Interviewer: The target is chymotrypsin inhibitor-2 from Pooideae: MSSVKKKPEGGNTDAAHHHSQKTEWPELVGKSVEEARKVILQDKPEARIIVLPLGTIVTMEYRIDRVRLFVDRLNTIAQVPRVG

The starting nanobody, numbered sequentially like the target, is: QVQLQESGGGLVQAGGSLRLSCAASGGTFRIFTMGWFRQAPGKEREFVAASQWVIDETYYADSVRGRFTISRDNAKNTVYLEMNSLKPEDTAVYYCAADSEGIYFPSKPEDYSFWGQGTQVTVSS

Predicted structure:
């Protein structure tokens, strides 16, 4: 019943050093691809950055190193970039 | 499946120019980047230039910036490499490559899924 205080596997909020691995960048919506690349590589130096037109159908496989940037016709990031 | 065919290689004197072409065929509609790599004898394949078609950007290795120009003809699914001020160290087999995933900064051979057979460029002194 009192599982709200249970420490989840992996040690969450108090083990912040492991939470430095960022998996999404909501702040990049509306930014240019070049600006997004700089921010993503600062946060995730191994990132494999993909640029696609918004609405492109993509595979459902998950890749821990991949970050897809979906851009509108103005080459502006149109949806939250995420690892996967 | 995508097939890439390079042309335009040959022998040229130092300071000269060549234009390479690479035509993609095979009916794919998911080529997002085409680029060029080169390999000199005894060396690993190295990045030369790429054209990213989603955002219409071009990328160059530092060793060729200002001397080489990559361009494209979307109607023909063709990329070109105009090479000026050629040096003996530009001597290599030049390979065309294409990416169907949308790699933004595609400077590594493993970023590319499709490869041509290569065309020899020899720059004599």
């Amino acid at each position: 019943m009192s599982s709200v205080k249970k420490k989840p596997e992996g040690g969450n909020t108090d083990a912040a050093h492991h939470h430095s691995q960022k998996t999404e960048w909501p702040e990049l919506v509306g930014k240019s691809v070049e600006e997004a690349r700089k921010v993503i590589l600062q946060d995730k130096p191994e990132a494999r950055i993909i640029v696609l037109p918004l609405g492109t159908i993509v595979t459902m496989e998950y890749r821990i190193d991949r970050v897809r940037l979906f851009v509108d016709r103005l080459n502006t990031i149109a949806q939250v970039p995420r690892v996967g | 499946q995508v097939q890439l065919q390079e042309s335009g290689g040959g022998l040229v004197q130092a300071g000269g120019s060549l234009r390479l072409s690479c035509a993609a065929s095979g009916g794919t509609f998911r080529i997002f980047t085409m680029g060029w790599f080169r390999q000199a004898p005894g060396k690993e394949r190295e990045f030369v230039a790429a054209s990213q078609w989603v955002i219409d950007e071009t990328y160059y290795a530092d060793s060729v910036r200002g001397r080489f120009t990559i361009s494209r003809d979307n109607a023909k699914n063709t990329v070109y490499l105009e090479m000026n001020s050629l040096k003996p160290e530009d001597t290599a087999v030049y390979y065309c490559a294409a990416d169907s995933e949308g790699i933004y900064f595609p400077s590594k051979p493993e970023d590319y899924s499709f490869w041509g057979q290569g065309t020899q460029v020899t720059v004599s002194s």

Designer: Every structure and binding outcome here is computed by a model rather than measured.

Interviewer: The first mutant combines I55L and G102Y. In the binder, CDR2's Ile55 rests against target Val33 and Asn75, with a backbone hydrogen bond to the latter, while CDR3's Gly102 pairs backbones with target Val51. What happens?

Designer: Predicted affinity falls sharply, with no reliable placement on the target. Tyrosine may crowd the backbone pairing, but either mutation could be responsible.

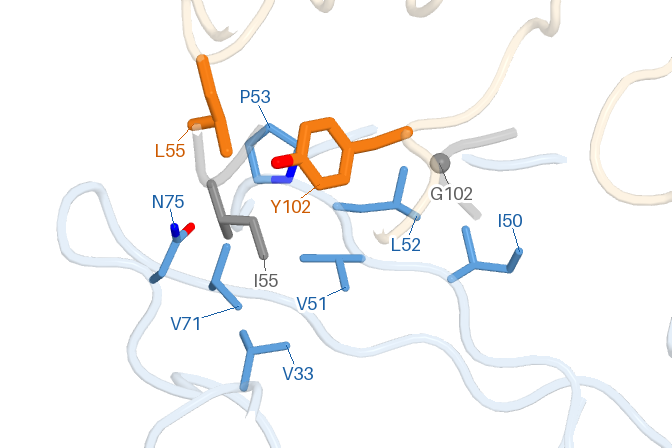
G102Y and I55L near target Val33, Val51 and Asn75, with old side chains gray, new ones orange and target residues blue. Dashes in these pictures mark polar contacts in a single prediction; the description keeps to bonds found in a majority of the models.

Interviewer: What about G102N with Y104F? The binder's Tyr104 lies against target Val33, Arg37, Ile49 and Val51, and pairs backbones with Ile49.

Designer: That is far inferior by the score, and its position is uncertain. It adds a side chain at 102 and removes a hydroxyl at 104, so the effects are inseparable.

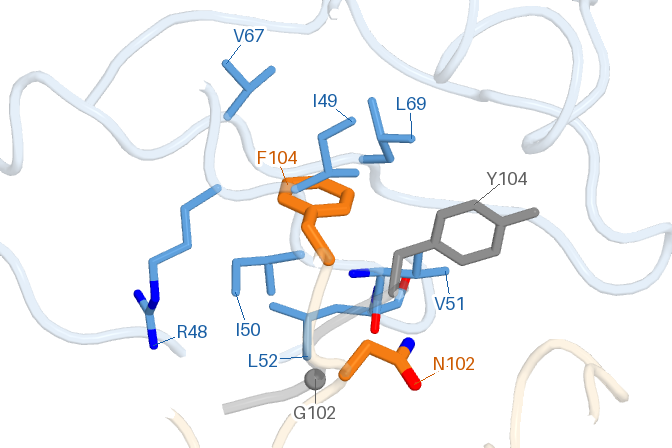
Y104F and G102N, overlaid on the earlier pose, near target Ile49, Ile50 and Val51.

Interviewer: And Y104K alone, replacing the ring that touches those residues?

Designer: Predicted affinity falls steeply, and no convincing complex forms. Lysine probably covers that largely hydrophobic patch poorly, and brings positive charge near target Arg37.

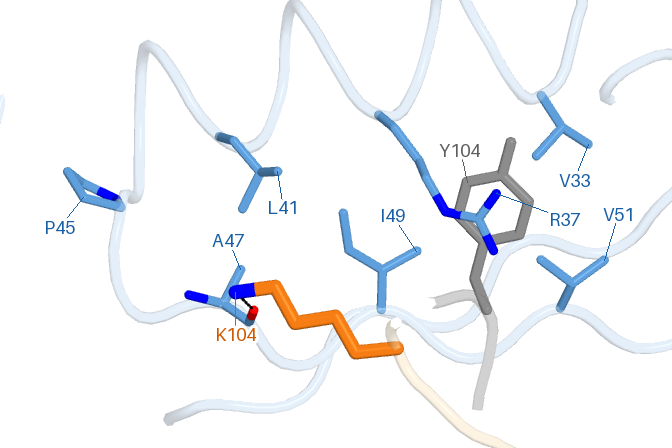
Y104K among target Val33, Arg37, Ile49 and Val51.

Interviewer: Y104G removes the same side chain altogether.

Designer: It is much inferior by the score, with no settled binding mode. Glycine can still form backbone hydrogen bonds, so those alone seem insufficient.

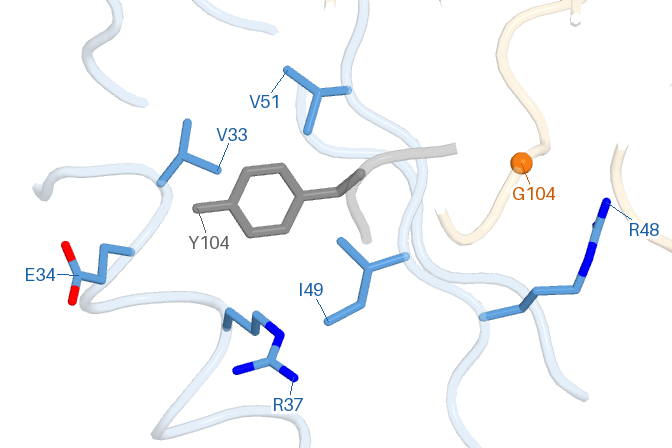
Y104G, overlaid on the earlier pose, near target Val33, Arg37 and Ile49.

Interviewer: R30V is in CDR1, where the binder's Arg30 only grazes target Thr56 and Ile57.

Designer: Predicted affinity is essentially unchanged. Valine makes no lasting contact, though binder Phe32 now also touches target Pro53. Position 30 looks peripheral, and the starting design remains the running best.

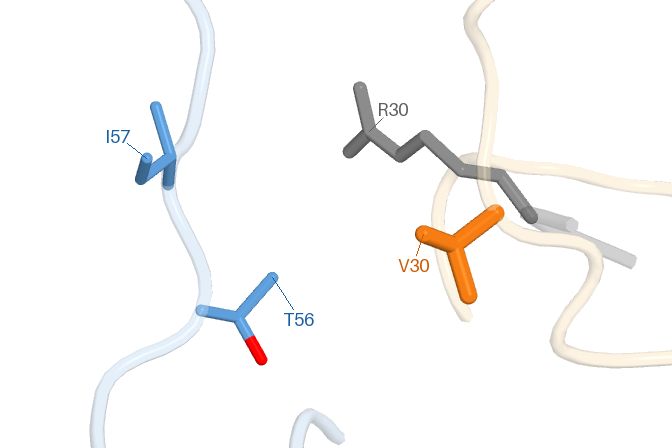
R30V beside target Thr56 and Ile57.

Interviewer: Suppose R30H comes with V54M? The binder's Val54, in CDR2, leans on target Val51, Leu52 and Pro53.

Designer: There is a large fall in predicted affinity, and the docking becomes unreliable. Flexible methionine may suit that surface poorly, but histidine's part is unknown.

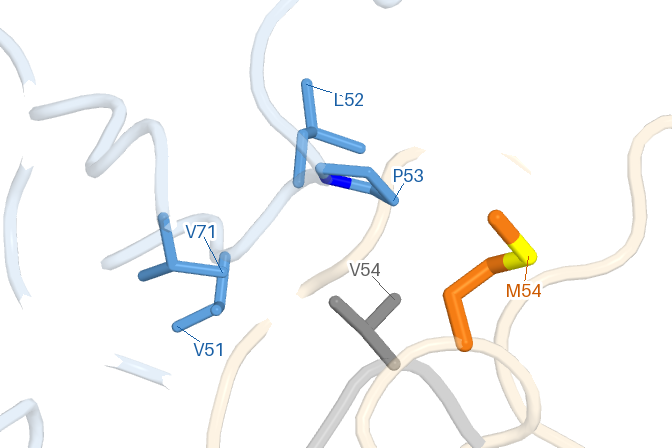
V54M near target Val51, Leu52, Pro53 and Val71.

Interviewer: R30T with G102F changes that peripheral arginine and the glycine paired with target Val51.

Designer: The pair is far inferior by the score and has no dependable placement. Since position 30 tolerates valine, a ring crowding the target strand is the likelier cause.

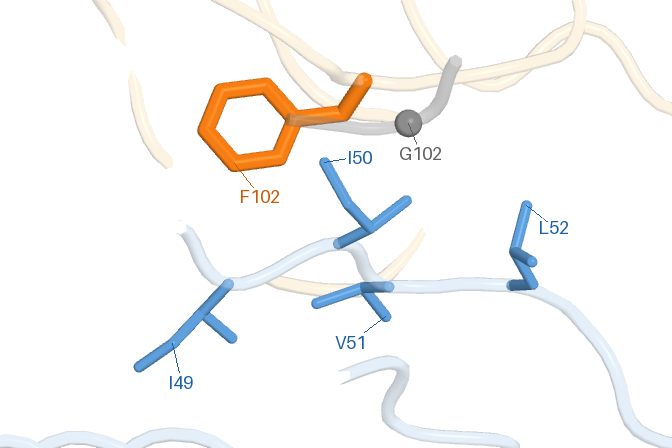
G102F beside target Ile49, Ile50, Val51 and Leu52.

Interviewer: I55Q puts a polar amide in place of the isoleucine touching target Val33 and Asn75.

Designer: Predicted affinity rises, making this the running best. Gln55 touches only Asn75, but binder Trp53 now meets target Val51 and Leu52 and hydrogen-bonds to Val51's backbone. Binder Val54 loses target Leu52 and Pro53, and binder Phe105 loses target Arg37. The benefit may come from CDR2 resettling to engage its tryptophan.

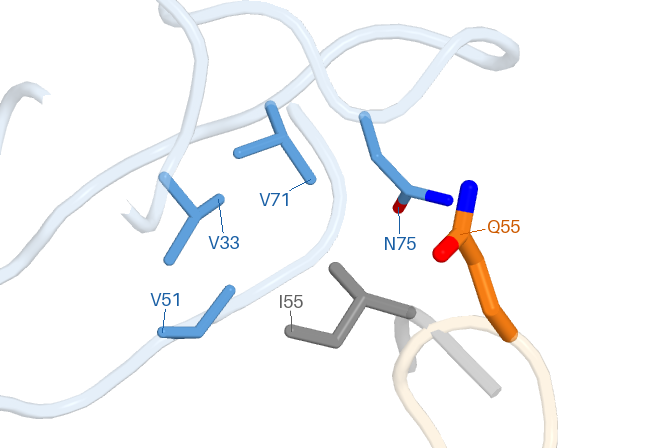
I55Q near target Val33, Val51, Val71 and Asn75.

Interviewer: On that background, G102S adds a small side chain at the backbone pairing with target Val51.

Designer: Predicted affinity falls heavily, and the model cannot place the binder with certainty. This mutation stands alone, suggesting that the site needs glycine's small size or its unusual backbone freedom.

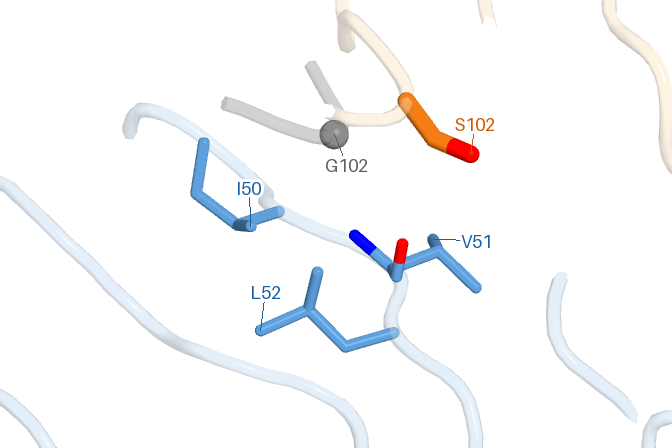
G102S, overlaid on the earlier pose, beside target Ile50, Val51 and Leu52.

Interviewer: How about Y104W? In the running best, Tyr104 keeps its earlier contacts and also hydrogen-bonds to target Glu34.

Designer: Tryptophan is far inferior by the score, leaving the complex ill-defined. Being aromatic is apparently not enough: the larger ring may fit badly, and it lacks tyrosine's hydroxyl.

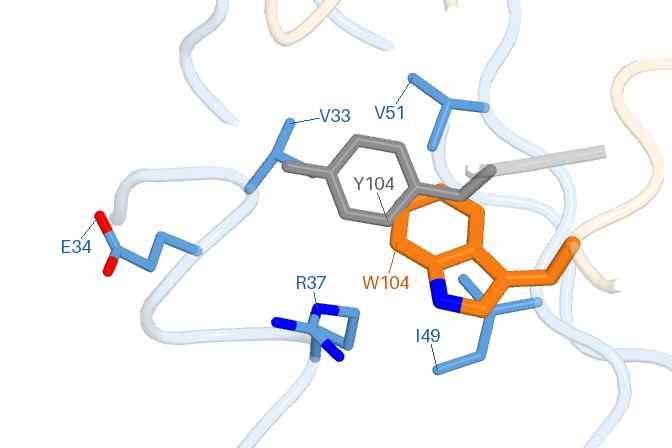
Y104W among target Val33, Glu34, Arg37, Ile49 and Val51.

Interviewer: Q55S shortens the binder side chain resting on target Asn75.

Designer: Down goes predicted affinity, by a wide margin, and no clear pose remains. Serine may be too short to support CDR2 as glutamine or isoleucine does, though one lost contact hardly explains so large a change.

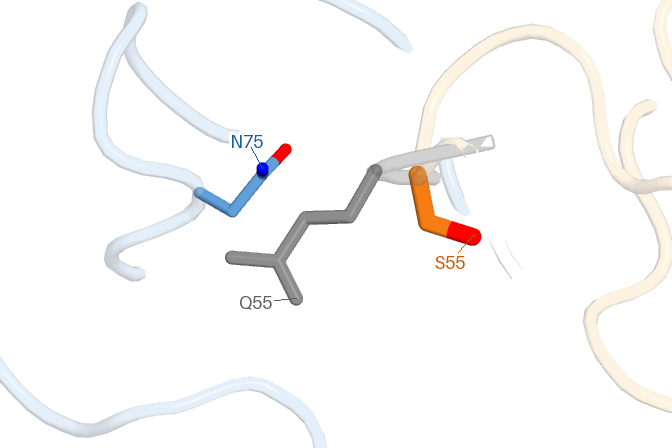
Q55S, overlaid on the earlier pose, beside target Asn75.

Interviewer: Take G102R with F105V. Gly102 still pairs with target Val51, while Phe105 now has no persistent target contact.

Designer: This mutant is greatly inferior by the score, with uncertain docking. Losing glycine could suffice, given the serine result, but valine's effect is not isolated.

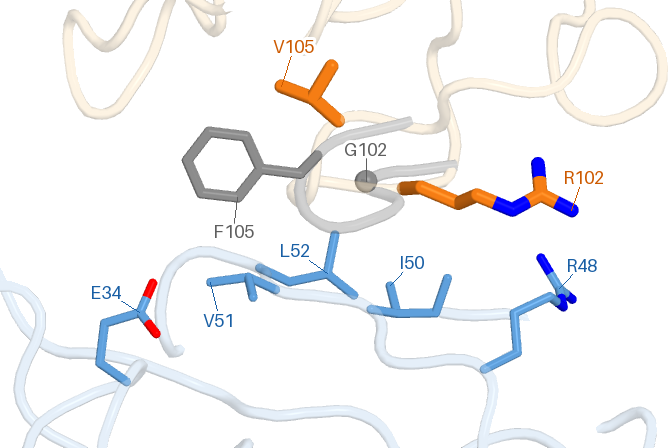
G102R and F105V, overlaid on the earlier pose, near target Glu34, Arg48 and Val51.

Interviewer: Y104Q offers an amide where tyrosine covers target Val33, Arg37, Ile49 and Val51 and bonds to Glu34.

Designer: Predicted affinity falls a long way, without a trustworthy pose. Glutamine can donate hydrogen bonds, but presumably cannot replace the ring's broad packing surface.

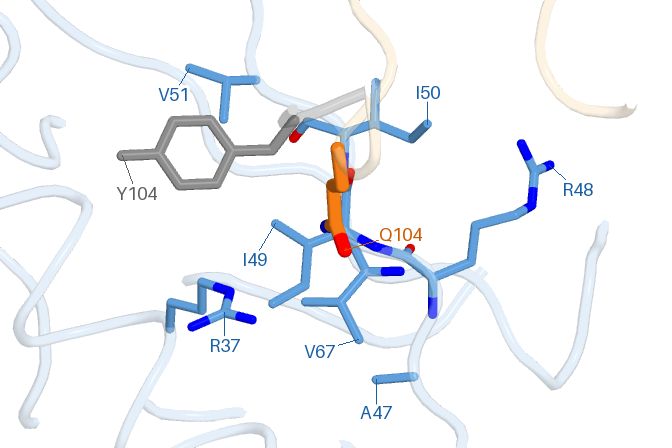
Y104Q, overlaid on the earlier pose, near target Arg37, Ile49 and Val51.

Interviewer: And G102W, putting the largest side chain at the pairing with target Val51?

Designer: By the score it is far inferior, and the binder finds no definite seat. As with serine, a side chain here probably obstructs the close approach of the two backbones.

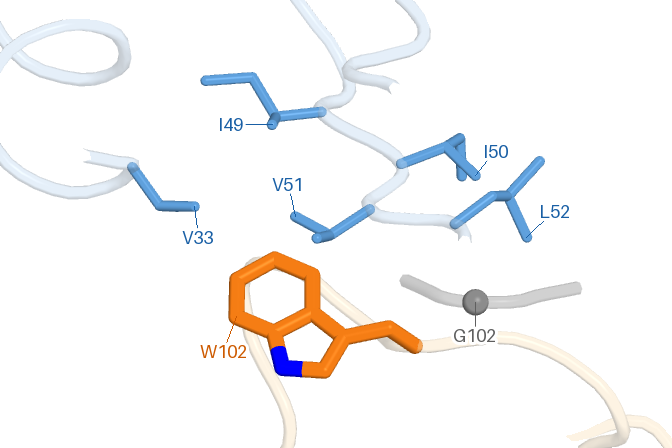
G102W, overlaid on the earlier pose, beside target Ile50, Val51 and Leu52.

Interviewer: I103V and F105Y are both in CDR3. Ile103 sits against target Ile50, and Phe105 has no regular partner on the target.

Designer: The mutant is superior by the score and becomes the running best. Val103 keeps the Ile50 contact, while Tyr105 stays unengaged. Binder Glu101, which starts out salt-bridged to target Arg48, gains contact with Ile50 and a salt bridge to target Arg66. The smaller valine may make room for it, but neither mutation can be credited alone.

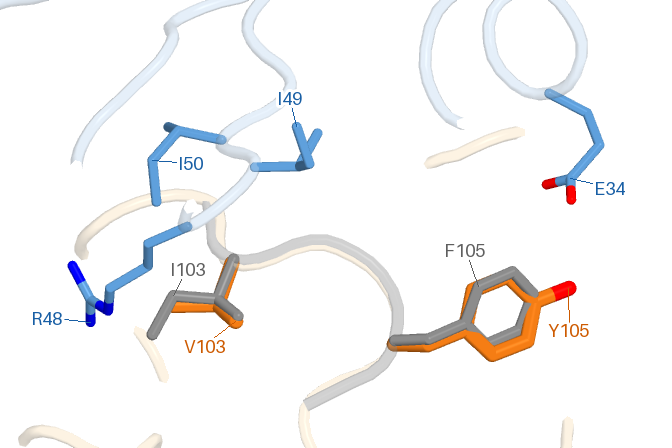
I103V and F105Y near target Glu34, Arg48, Ile49 and Ile50.

Interviewer: V54F enlarges a CDR2 residue that now touches only target Val51.

Designer: Predicted affinity rises, and this is the new running best. Phe54 reaches target Val33, Val51, Val71 and Asn75, although binder Phe32 has no contact with target Pro53 afterward. The rigid ring likely fills a valine-rich patch that the shorter side chain leaves partly uncovered.

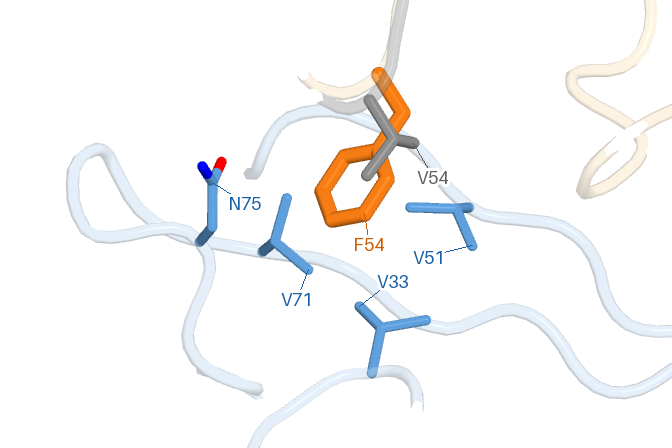
V54F among target Val33, Val51, Val71 and Asn75.

Interviewer: What of V103G with K108L? Val103 contacts target Ile50, while Lys108, further along CDR3, holds no stable contact.

Designer: A large fall in predicted affinity follows, and the pose is unresolved. Glycine probably gives up the Ile50 packing and loosens the loop, though leucine may contribute.

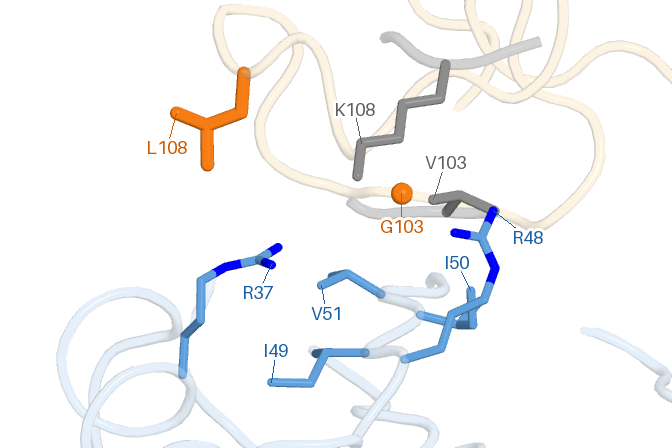
V103G and K108L with target Arg37, Arg48, Ile49, Ile50 and Val51.

Interviewer: Which design is best overall?

Designer: The one carrying V54F, I55Q, I103V and F105Y. It is far superior to the start by the score, and its interface is confidently predicted: QVQLQESGGGLVQAGGSLRLSCAASGGTFRIFTMGWFRQAPGKEREFVAASQWFQDETYYADSVRGRFTISRDNAKNTVYLEMNSLKPEDTAVYYCAADSEGVYYPSKPEDYSFWGQGTQVTVSS

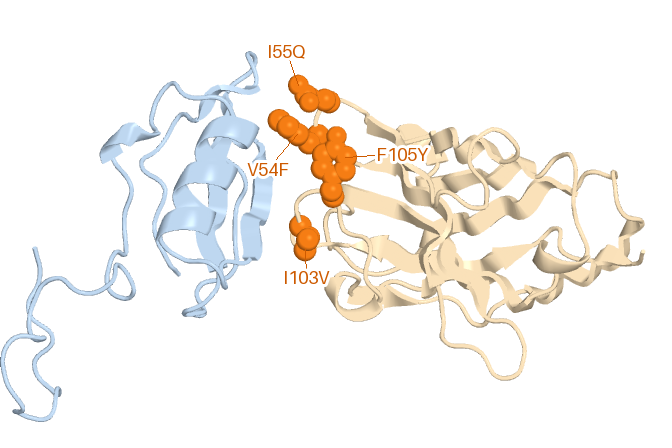
The whole final complex, with the target pale blue, the binder pale orange and side chains that differ from the start as orange spheres.

Interviewer: So what does this target want from a binder?

Designer: The predictions favor a CDR3 that pairs backbones with the target's strand at Ile49 and Val51. That means glycine at binder position 102 and tyrosine at 104, whose ring covers target Val33, Arg37, Ile49 and Val51 while its hydroxyl can reach Glu34. Beside them, a small branched hydrophobic residue at 103 meets target Ile50, and acidic Glu101 bridges target Arg48 and Arg66.

They also favor aromatic side chains on the neighboring hydrophobic surface: binder Phe32 on target Leu52, Trp53 along target Val51 to Pro53, and Phe54 among target Val33, Val51 and Val71. Glutamine is preferred at binder position 55, perhaps indirectly, since it has no steady contact in the final model. Binder positions 30 and 105 contribute little direct contact. What the predictions argue against is any side chain at 102, replacing Tyr104, shrinking 55 to serine and, less certainly, stripping 103 to glycine.